Scientist: The target is general odorant-binding protein 57c-like from Myrmicinae: MKLKCYLKCFMVKSGIINENSNLDVEKVLRYLPYSIQESSRKILHQCKSIQSENTCDKAFQIAICYFKEQPDVCIIM

The starting nanobody is: QVQLQESGGGLVQAGGSLRLSCAASRSTSGFILMNWYRQPPGMQRELVATIFMARLTNYADSVKGRFTISRDRARNTVYLQMNSLKPEDTGVYYCNAVGFGRSEDDLYDYWGQGTQVTVSS

A model of the two together, with the target as the first chain:
């Protein structure tokens, strides 16, 4: 849980989520290479709907959802 | 398991530069965060710089404008370029990487052994 809250705090500071771990899809896309932006838009809209009782866990679940569904981000980034 | 090894530390005069390296034993593509921490003599370890997804960076206020974190994916290495060094930058510098655990239920991190940086006045 501590690492999940660290991840959430960094994501909030970067402006890609708010304090309730609600994702700003368009802001995330601005950090991604153009080649994966459209596929990532669809995946992020799916991942942003994830629910959790804990906002640190919500941030973690959104992140893992994206990394699993967009394997090219690990290769390109 | 991933092994992290720091290098590039040493003794340098104030105003000088050093480049620290953190080499990973395996691909770093699975890590969401790579960090540099430092522990000054007699003090607690503190976060110095973070790189998130190879593009988003953040720095401690005390090092902004002087330090730059960067990543070389091909070499599985993260760097910390340290310019305009001050005696206050003296400490042991640690590399830290955060990734997803095997079970996908948690985050997991790895730490290097540290490299000593000493800045003389």

All structures and binding effects here are computed predictions, not laboratory measurements.

Numbering each chain sequentially, the binder's CDR1 residue Ser29 rests against target Cys74. Before I order lysine in its place, is that predicted to hurt binding?

Colleague: No, it's essentially neutral in the predictions. Lysine keeps that contact, and binder Met53 gains one with target Met77, to no clear advantage. The starting design remains the running best.

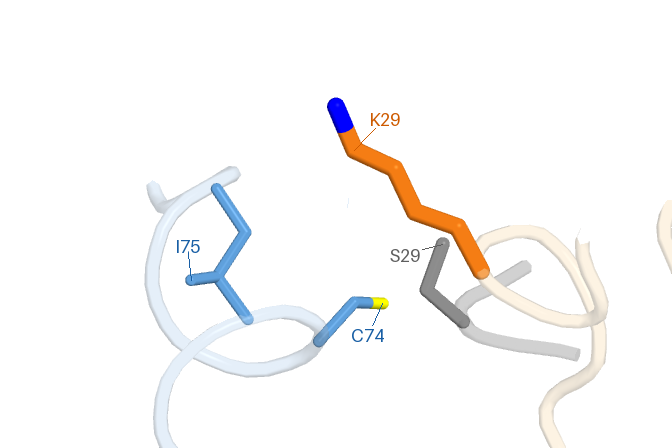
Lysine (orange) in place of Ser29 (gray), with target Cys74 and Ile75 in blue. Only one of the repeated predictions is pictured each time, with dashes for its possible hydrogen bonds; the text follows the consensus of the predictions, so the two can differ.

Scientist: Thr28 in CDR1 has no stable target contact. Any predicted benefit from isoleucine there?

Colleague: Yes, a predicted benefit, and this variant becomes the running best. Isoleucine makes no stable contact either, so the contacts don't explain the gain.

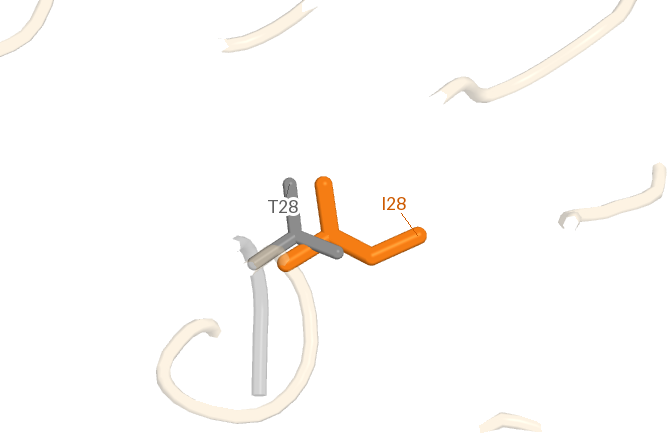
Isoleucine in place of Thr28, with no target residue near enough to show.

Scientist: Leu107 in CDR3 nestles among target Leu3, Lys4, Leu7 and Phe60. Is proline tolerated there?

Colleague: No, predicted affinity is lost, so leucine stays. Proline misses target Leu7, probably because its compact ring cannot reach as far into this hydrophobic patch.

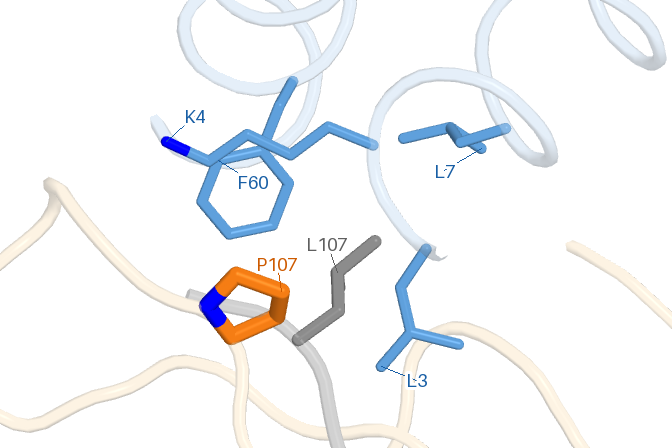
Proline in place of Leu107, with target Leu3, Lys4, Leu7 and Phe60.

Scientist: Asp109 in CDR3 touches target Leu3. Describe the change in predicted affinity with threonine in its place.

Colleague: Predicted affinity falls. Threonine still touches Leu3, while the binder's framework Arg73 loses its hold on target Ile76, so the effect may be indirect.

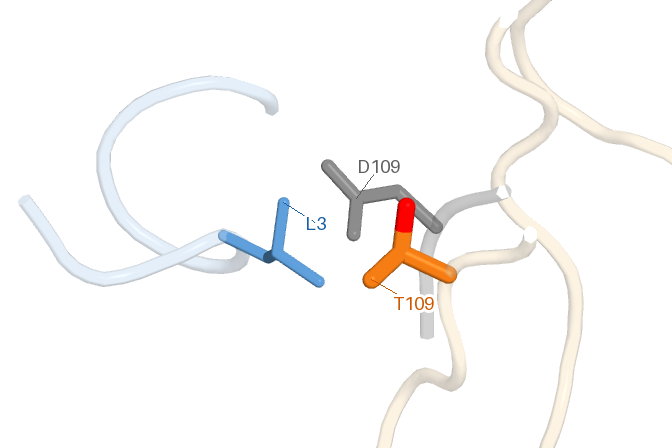
Threonine in place of Asp109, beside target Leu3.

Scientist: Is isoleucine in place of Asp109, against that same target leucine, expected to hurt binding?

Colleague: Yes, predicted binding suffers badly, and aspartate stays. The Leu3 contact persists, but contacts with target Ile64, Ile76 and Met77 are lost elsewhere. Both replacements are uncharged and branch near the backbone, which might alter how CDR3 sits.

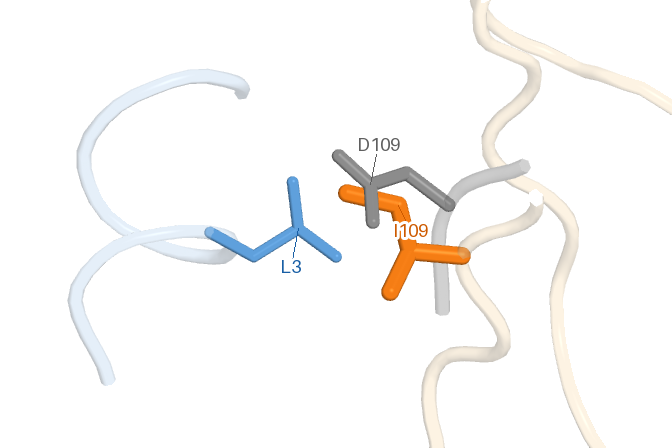
Isoleucine in place of Asp109, beside target Leu3.

Scientist: Take methionine in place of Asn58 in CDR2 and, in CDR3, asparagine in place of Gly101, serine in place of Glu104 and glutamate in place of Leu107. Asn58 touches target Phe10 and hydrogen-bonds to Lys13, Gly101 has no stable partner, Glu104 meets target Ile64 and salt-bridges Lys68, and Leu107 fills its hydrophobic patch. Any predicted benefit?

Colleague: None. The combination is a large predicted liability. The binder shifts, and Met58 reaches target Tyr6, Leu7 and Phe10, but Ser104 loses the salt bridge and Glu107 retains only target Phe60. A charge in that patch is plausibly costly, though no substitution is isolated.

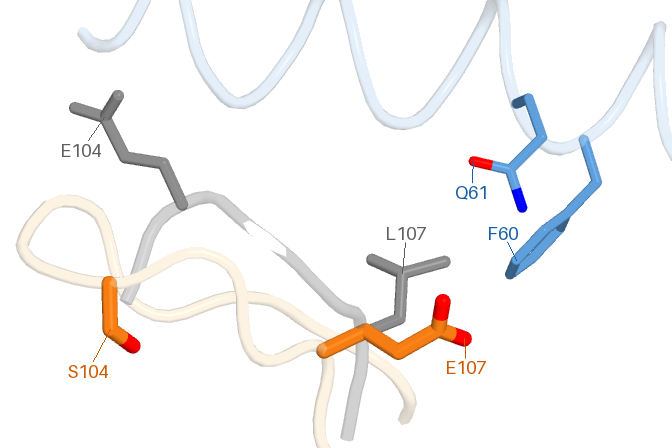
Glutamate in place of Leu107 and serine in place of Glu104 near target Phe60 and Gln61, with the old binder overlaid on the new pose.

Scientist: Consider proline in place of Leu33 in CDR1, isoleucine in place of Thr57 and lysine in place of Asn58 in CDR2, and threonine in place of Asp105 in CDR3. Leu33 lies against target Tyr6 and Phe10, Thr57 has no stable contact, Asn58 meets target Phe10 and Lys13, and Asp105's backbone hydrogen-bonds to target Lys4. Is the set tolerated?

Colleague: No, modelled affinity is lost. The pose moves, Pro33 keeps both aromatic neighbours, Lys58 sits near target Lys13, and the bond to Lys4 disappears. Repulsion between the neighbouring lysines may contribute, but the effects can't be separated.

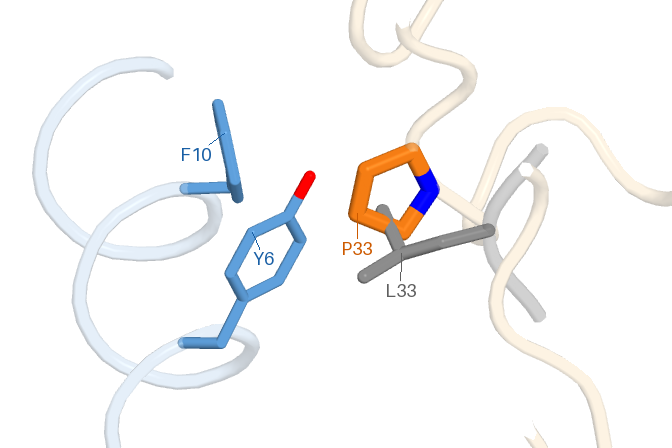
Proline in place of Leu33, against target Tyr6 and Phe10.

Scientist: Now take isoleucine in place of Phe31 in CDR1, threonine in place of Met53 and proline in place of Ala54 in CDR2, and threonine in place of Asp105. Phe31 has no stable contact, Met53 grazes target Leu32, Tyr66, Phe67 and Met77, Ala54 touches target Met77, and Asp105 bonds to target Lys4. How does predicted affinity change?

Colleague: Predicted affinity rises, and all four substitutions enter the running best. Thr53 meets target Met77, Ile31 and Pro54 have no stable partners, and Thr105 keeps the backbone bond. Binder Phe52 gains target Phe67 and binder Arg55 gains target Tyr31, so CDR2 may be better seated, though no single substitution can take the credit.

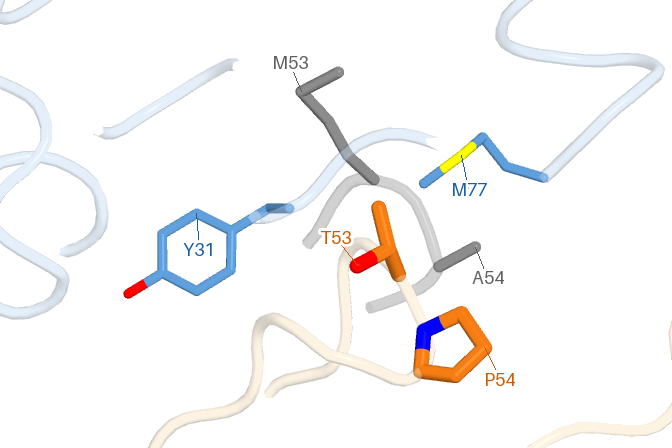
Threonine in place of Met53 and proline in place of Ala54 near target Tyr31 and Met77, with the old binder overlaid on the new pose.

Scientist: Leu107 still contacts target Leu3, Lys4, Leu7 and Phe60. Before I order proline there in this background, is it predicted to hurt?

Colleague: Yes, predicted binding suffers again. Binder Asp106 gains a salt bridge to target Lys4, but proline once more misses Leu7, suggesting that leucine's reach matters.

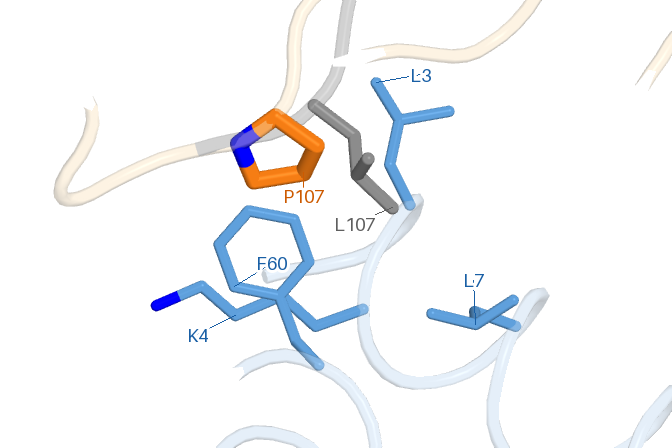
Proline in place of Leu107, among target Leu3, Lys4, Leu7 and Phe60.

Scientist: Combine glutamate in place of Thr50, proline in place of Thr53 and phenylalanine in place of Leu56, all in CDR2, with alanine in place of Thr105. Thr50 hydrogen-bonds to target Tyr6 and touches Phe10, Thr53 meets target Met77, Leu56 covers target Phe10, Ser14 and Tyr31, and Thr105 bonds to target Lys4. Any computed benefit?

Colleague: None. It's a major predicted liability. Glu50 adds a salt bridge to target Lys13 and Phe56 reaches target Ile16, but the binder shifts, Pro53 only brushes target Cys74, and Ala105 loses the bond. The added contacts apparently don't compensate for the altered fit.

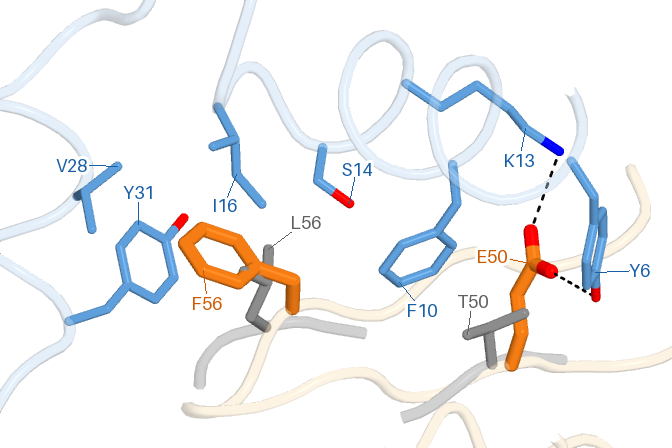
Phenylalanine in place of Leu56 and glutamate in place of Thr50, with target residues including Tyr6, Phe10, Lys13 and Ile16.

Scientist: Is glutamine alone tolerated in place of Leu56, against target Phe10, Ser14 and Tyr31?

Colleague: No, much of the predicted affinity is lost. Glutamine only skims Phe10 and Ser14, and binder Ile32 and Phe52 lose target Phe67. A polar amide probably suits this aromatic surface less well than leucine.

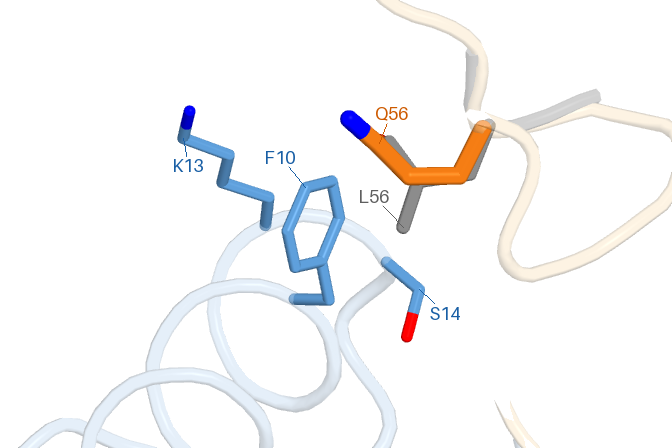
Glutamine in place of Leu56 near target Phe10, Lys13 and Ser14, with the old binder overlaid on the new pose.

Scientist: Val98 in CDR3 just brushes target Leu3 and Tyr6. Describe the predicted change with tyrosine in its place.

Colleague: Predicted affinity falls sharply, although tyrosine contacts both residues more fully. The contacts don't explain this; perhaps the ring is too bulky for the base of the loop.

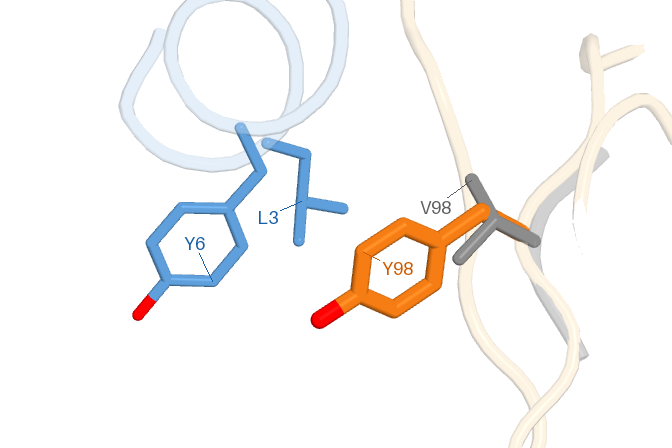
Tyrosine in place of Val98, beside target Leu3 and Tyr6.

Scientist: Binder Ser29 now only grazes target Cys74. Is asparagine there expected to hurt binding?

Colleague: No, it's predicted to be essentially neutral, and serine stays. Asparagine has no stable contact. With lysine also neutral, this position seems to contribute little.

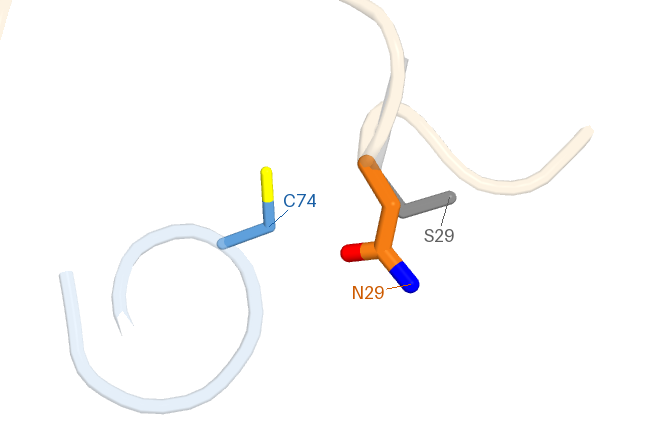
Asparagine in place of Ser29, near target Cys74.

Scientist: Asp106 in CDR3 lightly touches target Met1, Lys4 and Phe60. Any predicted benefit from asparagine in its place?

Colleague: No benefit and no harm are predicted, so the running best stands. Asparagine still brushes Lys4 and Phe60, and the charge appears dispensable.

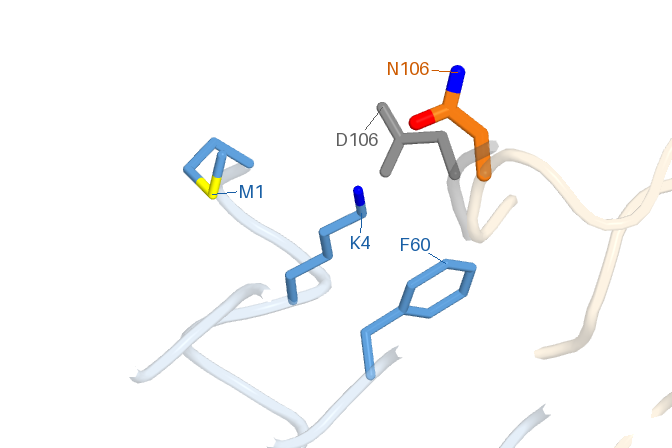
Asparagine in place of Asp106, near target Met1, Lys4 and Phe60.

Scientist: Take threonine in place of Ser29, lysine in place of Leu33, asparagine in place of Thr50 and serine in place of Thr105. Ser29 grazes target Cys74, Leu33 and Thr50 both engage target Tyr6 and Phe10, and Thr105 bonds to target Lys4. Is that tolerated?

Colleague: No, predicted affinity drops steeply. No reliable bound arrangement emerges, so new contacts can't be described. Lysine on the aromatic patch is a suspect, but this variant doesn't isolate it.

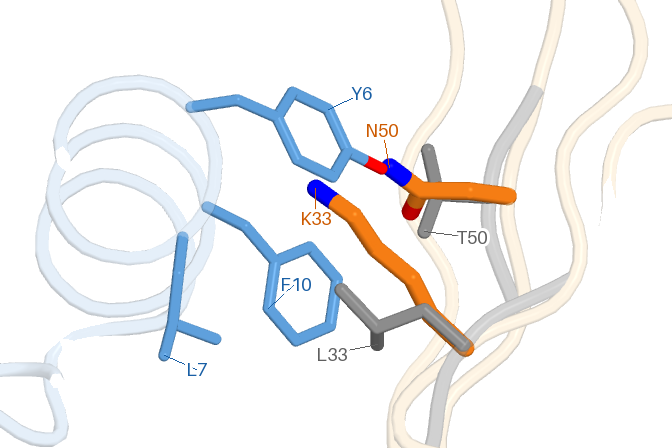
Lysine in place of Leu33 and asparagine in place of Thr50, overlaid on the earlier pose near target Tyr6, Leu7 and Phe10.

Scientist: Binder Thr53 rests on target Met77. How does predicted affinity change with methionine back in its place?

Colleague: Predicted affinity rises greatly, making this the running best. The binder shifts, and Met53 settles among target Val28, Tyr31, Phe67 and Val73, a hydrophobic cluster that likely suits its long, flexible side chain. Binder Ile31 gains a backbone hydrogen bond with target Ile75, and binder Pro54 meets target Val73. Methionine made only glancing contacts just before its replacement, so this fit probably depends on the substitutions kept since.

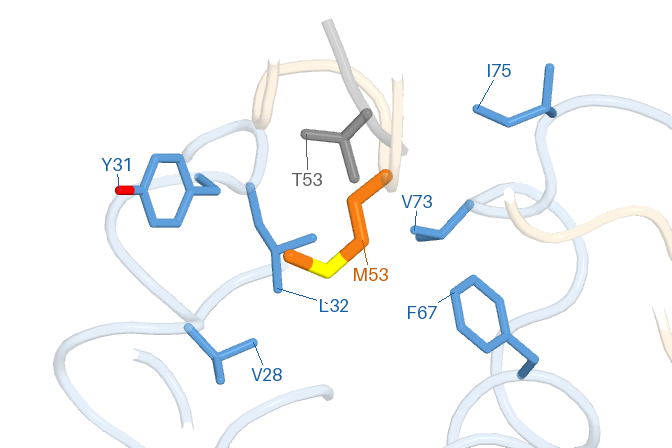
Methionine in place of Thr53 among target Val28, Tyr31, Phe67 and Val73, with the old binder overlaid on the new pose.

Scientist: Before I order lysine alone in place of Leu33, which lies on target Tyr6 and Phe10, is it predicted to hurt?

Colleague: Yes, predicted binding suffers severely, and the binder can't be placed with confidence. This substitution is enough by itself, probably because burying a charge against those rings is costly.

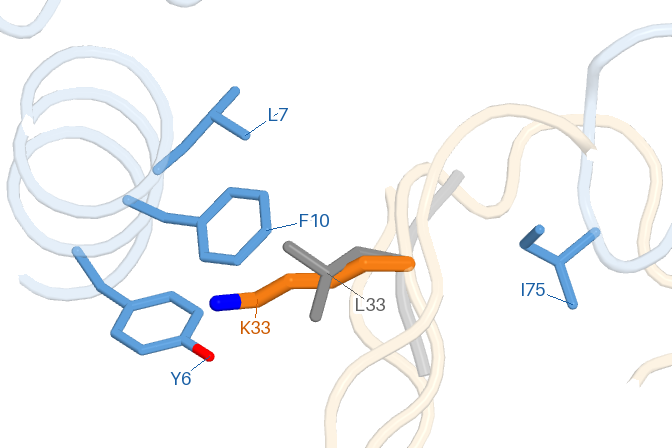
Lysine in place of Leu33, overlaid on the earlier pose near target Tyr6, Leu7, Phe10 and Ile75.

Scientist: Consider valine in place of Leu33, leucine in place of its CDR1 neighbour Met34, tyrosine in place of Met53 and isoleucine in place of Val98. Leu33 covers target Tyr6 and Phe10, Met34 touches target Ile75, Met53 fills its hydrophobic cluster, and Val98 skims target Leu3. Any predicted benefit?

Colleague: None. It's a large predicted liability. Val33 keeps only target Phe10, Leu34 loses its contact, Tyr53 meets just target Tyr66 and Val73, and Ile98 grazes target Tyr6. Binder Ile31 also loses its bond to target Ile75. Shape seems to matter alongside hydrophobicity, though no one substitution can be blamed.

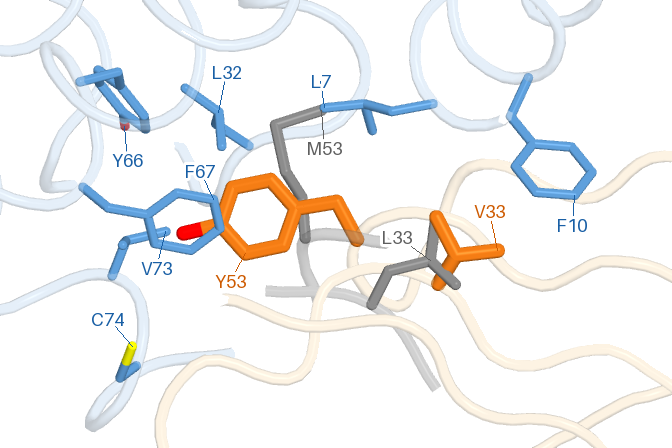
Tyrosine in place of Met53 and valine in place of Leu33, with target residues including Phe10, Tyr66, Phe67 and Val73.

Scientist: Which design is best overall?

Colleague: The one with isoleucine in place of both Thr28 and Phe31, proline in place of Ala54 and threonine in place of Asp105, with Met53 restored. It is predicted to bind far better than the start: QVQLQESGGGLVQAGGSLRLSCAASRSISGIILMNWYRQPPGMQRELVATIFMPRLTNYADSVKGRFTISRDRARNTVYLQMNSLKPEDTGVYYCNAVGFGRSETDLYDYWGQGTQVTVSS

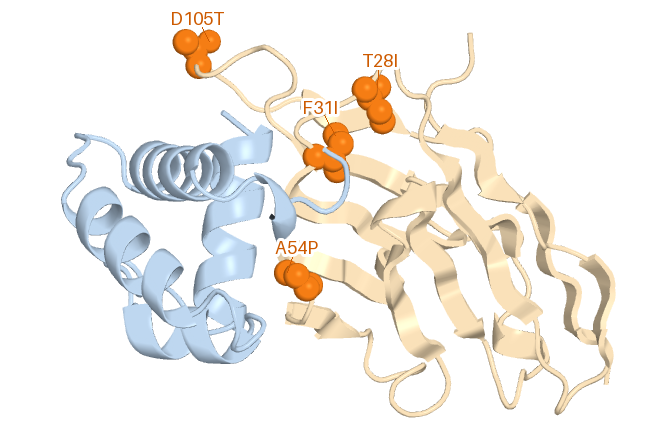
The final complex, with the target pale blue, the binder pale orange and side chains that differ from the start as orange spheres.

Scientist: What does this target want from a binder?

Colleague: The predictions favor well-fitted hydrophobic side chains along its helices. Binder Leu33, Phe52 and Leu56 surround target Phe10, binder Met53 reaches the cluster around target Phe67, and binder Leu107 spans target Leu3, Leu7 and Phe60. Binder Ile32 and Phe100 also meet Phe67, though like Phe52 they go untested.

The favored pose adds polar anchors. The backbones of binder Gly30 and Ile31 pair with the target's tail at Ile75 and Ile76, binder Thr105's backbone bonds to target Lys4, and binder Arg73 and Glu104 form salt bridges with target Asp72 and Lys68, respectively.

On the binder, the predictions disfavor lysine at 33, glutamine at 56, tyrosine at 98, proline at 107, and threonine or isoleucine at 109, while positions 29 and 106 accept the polar replacements tried. Overall they favor preserving the hydrophobic fit over simply adding bulk or another salt bridge.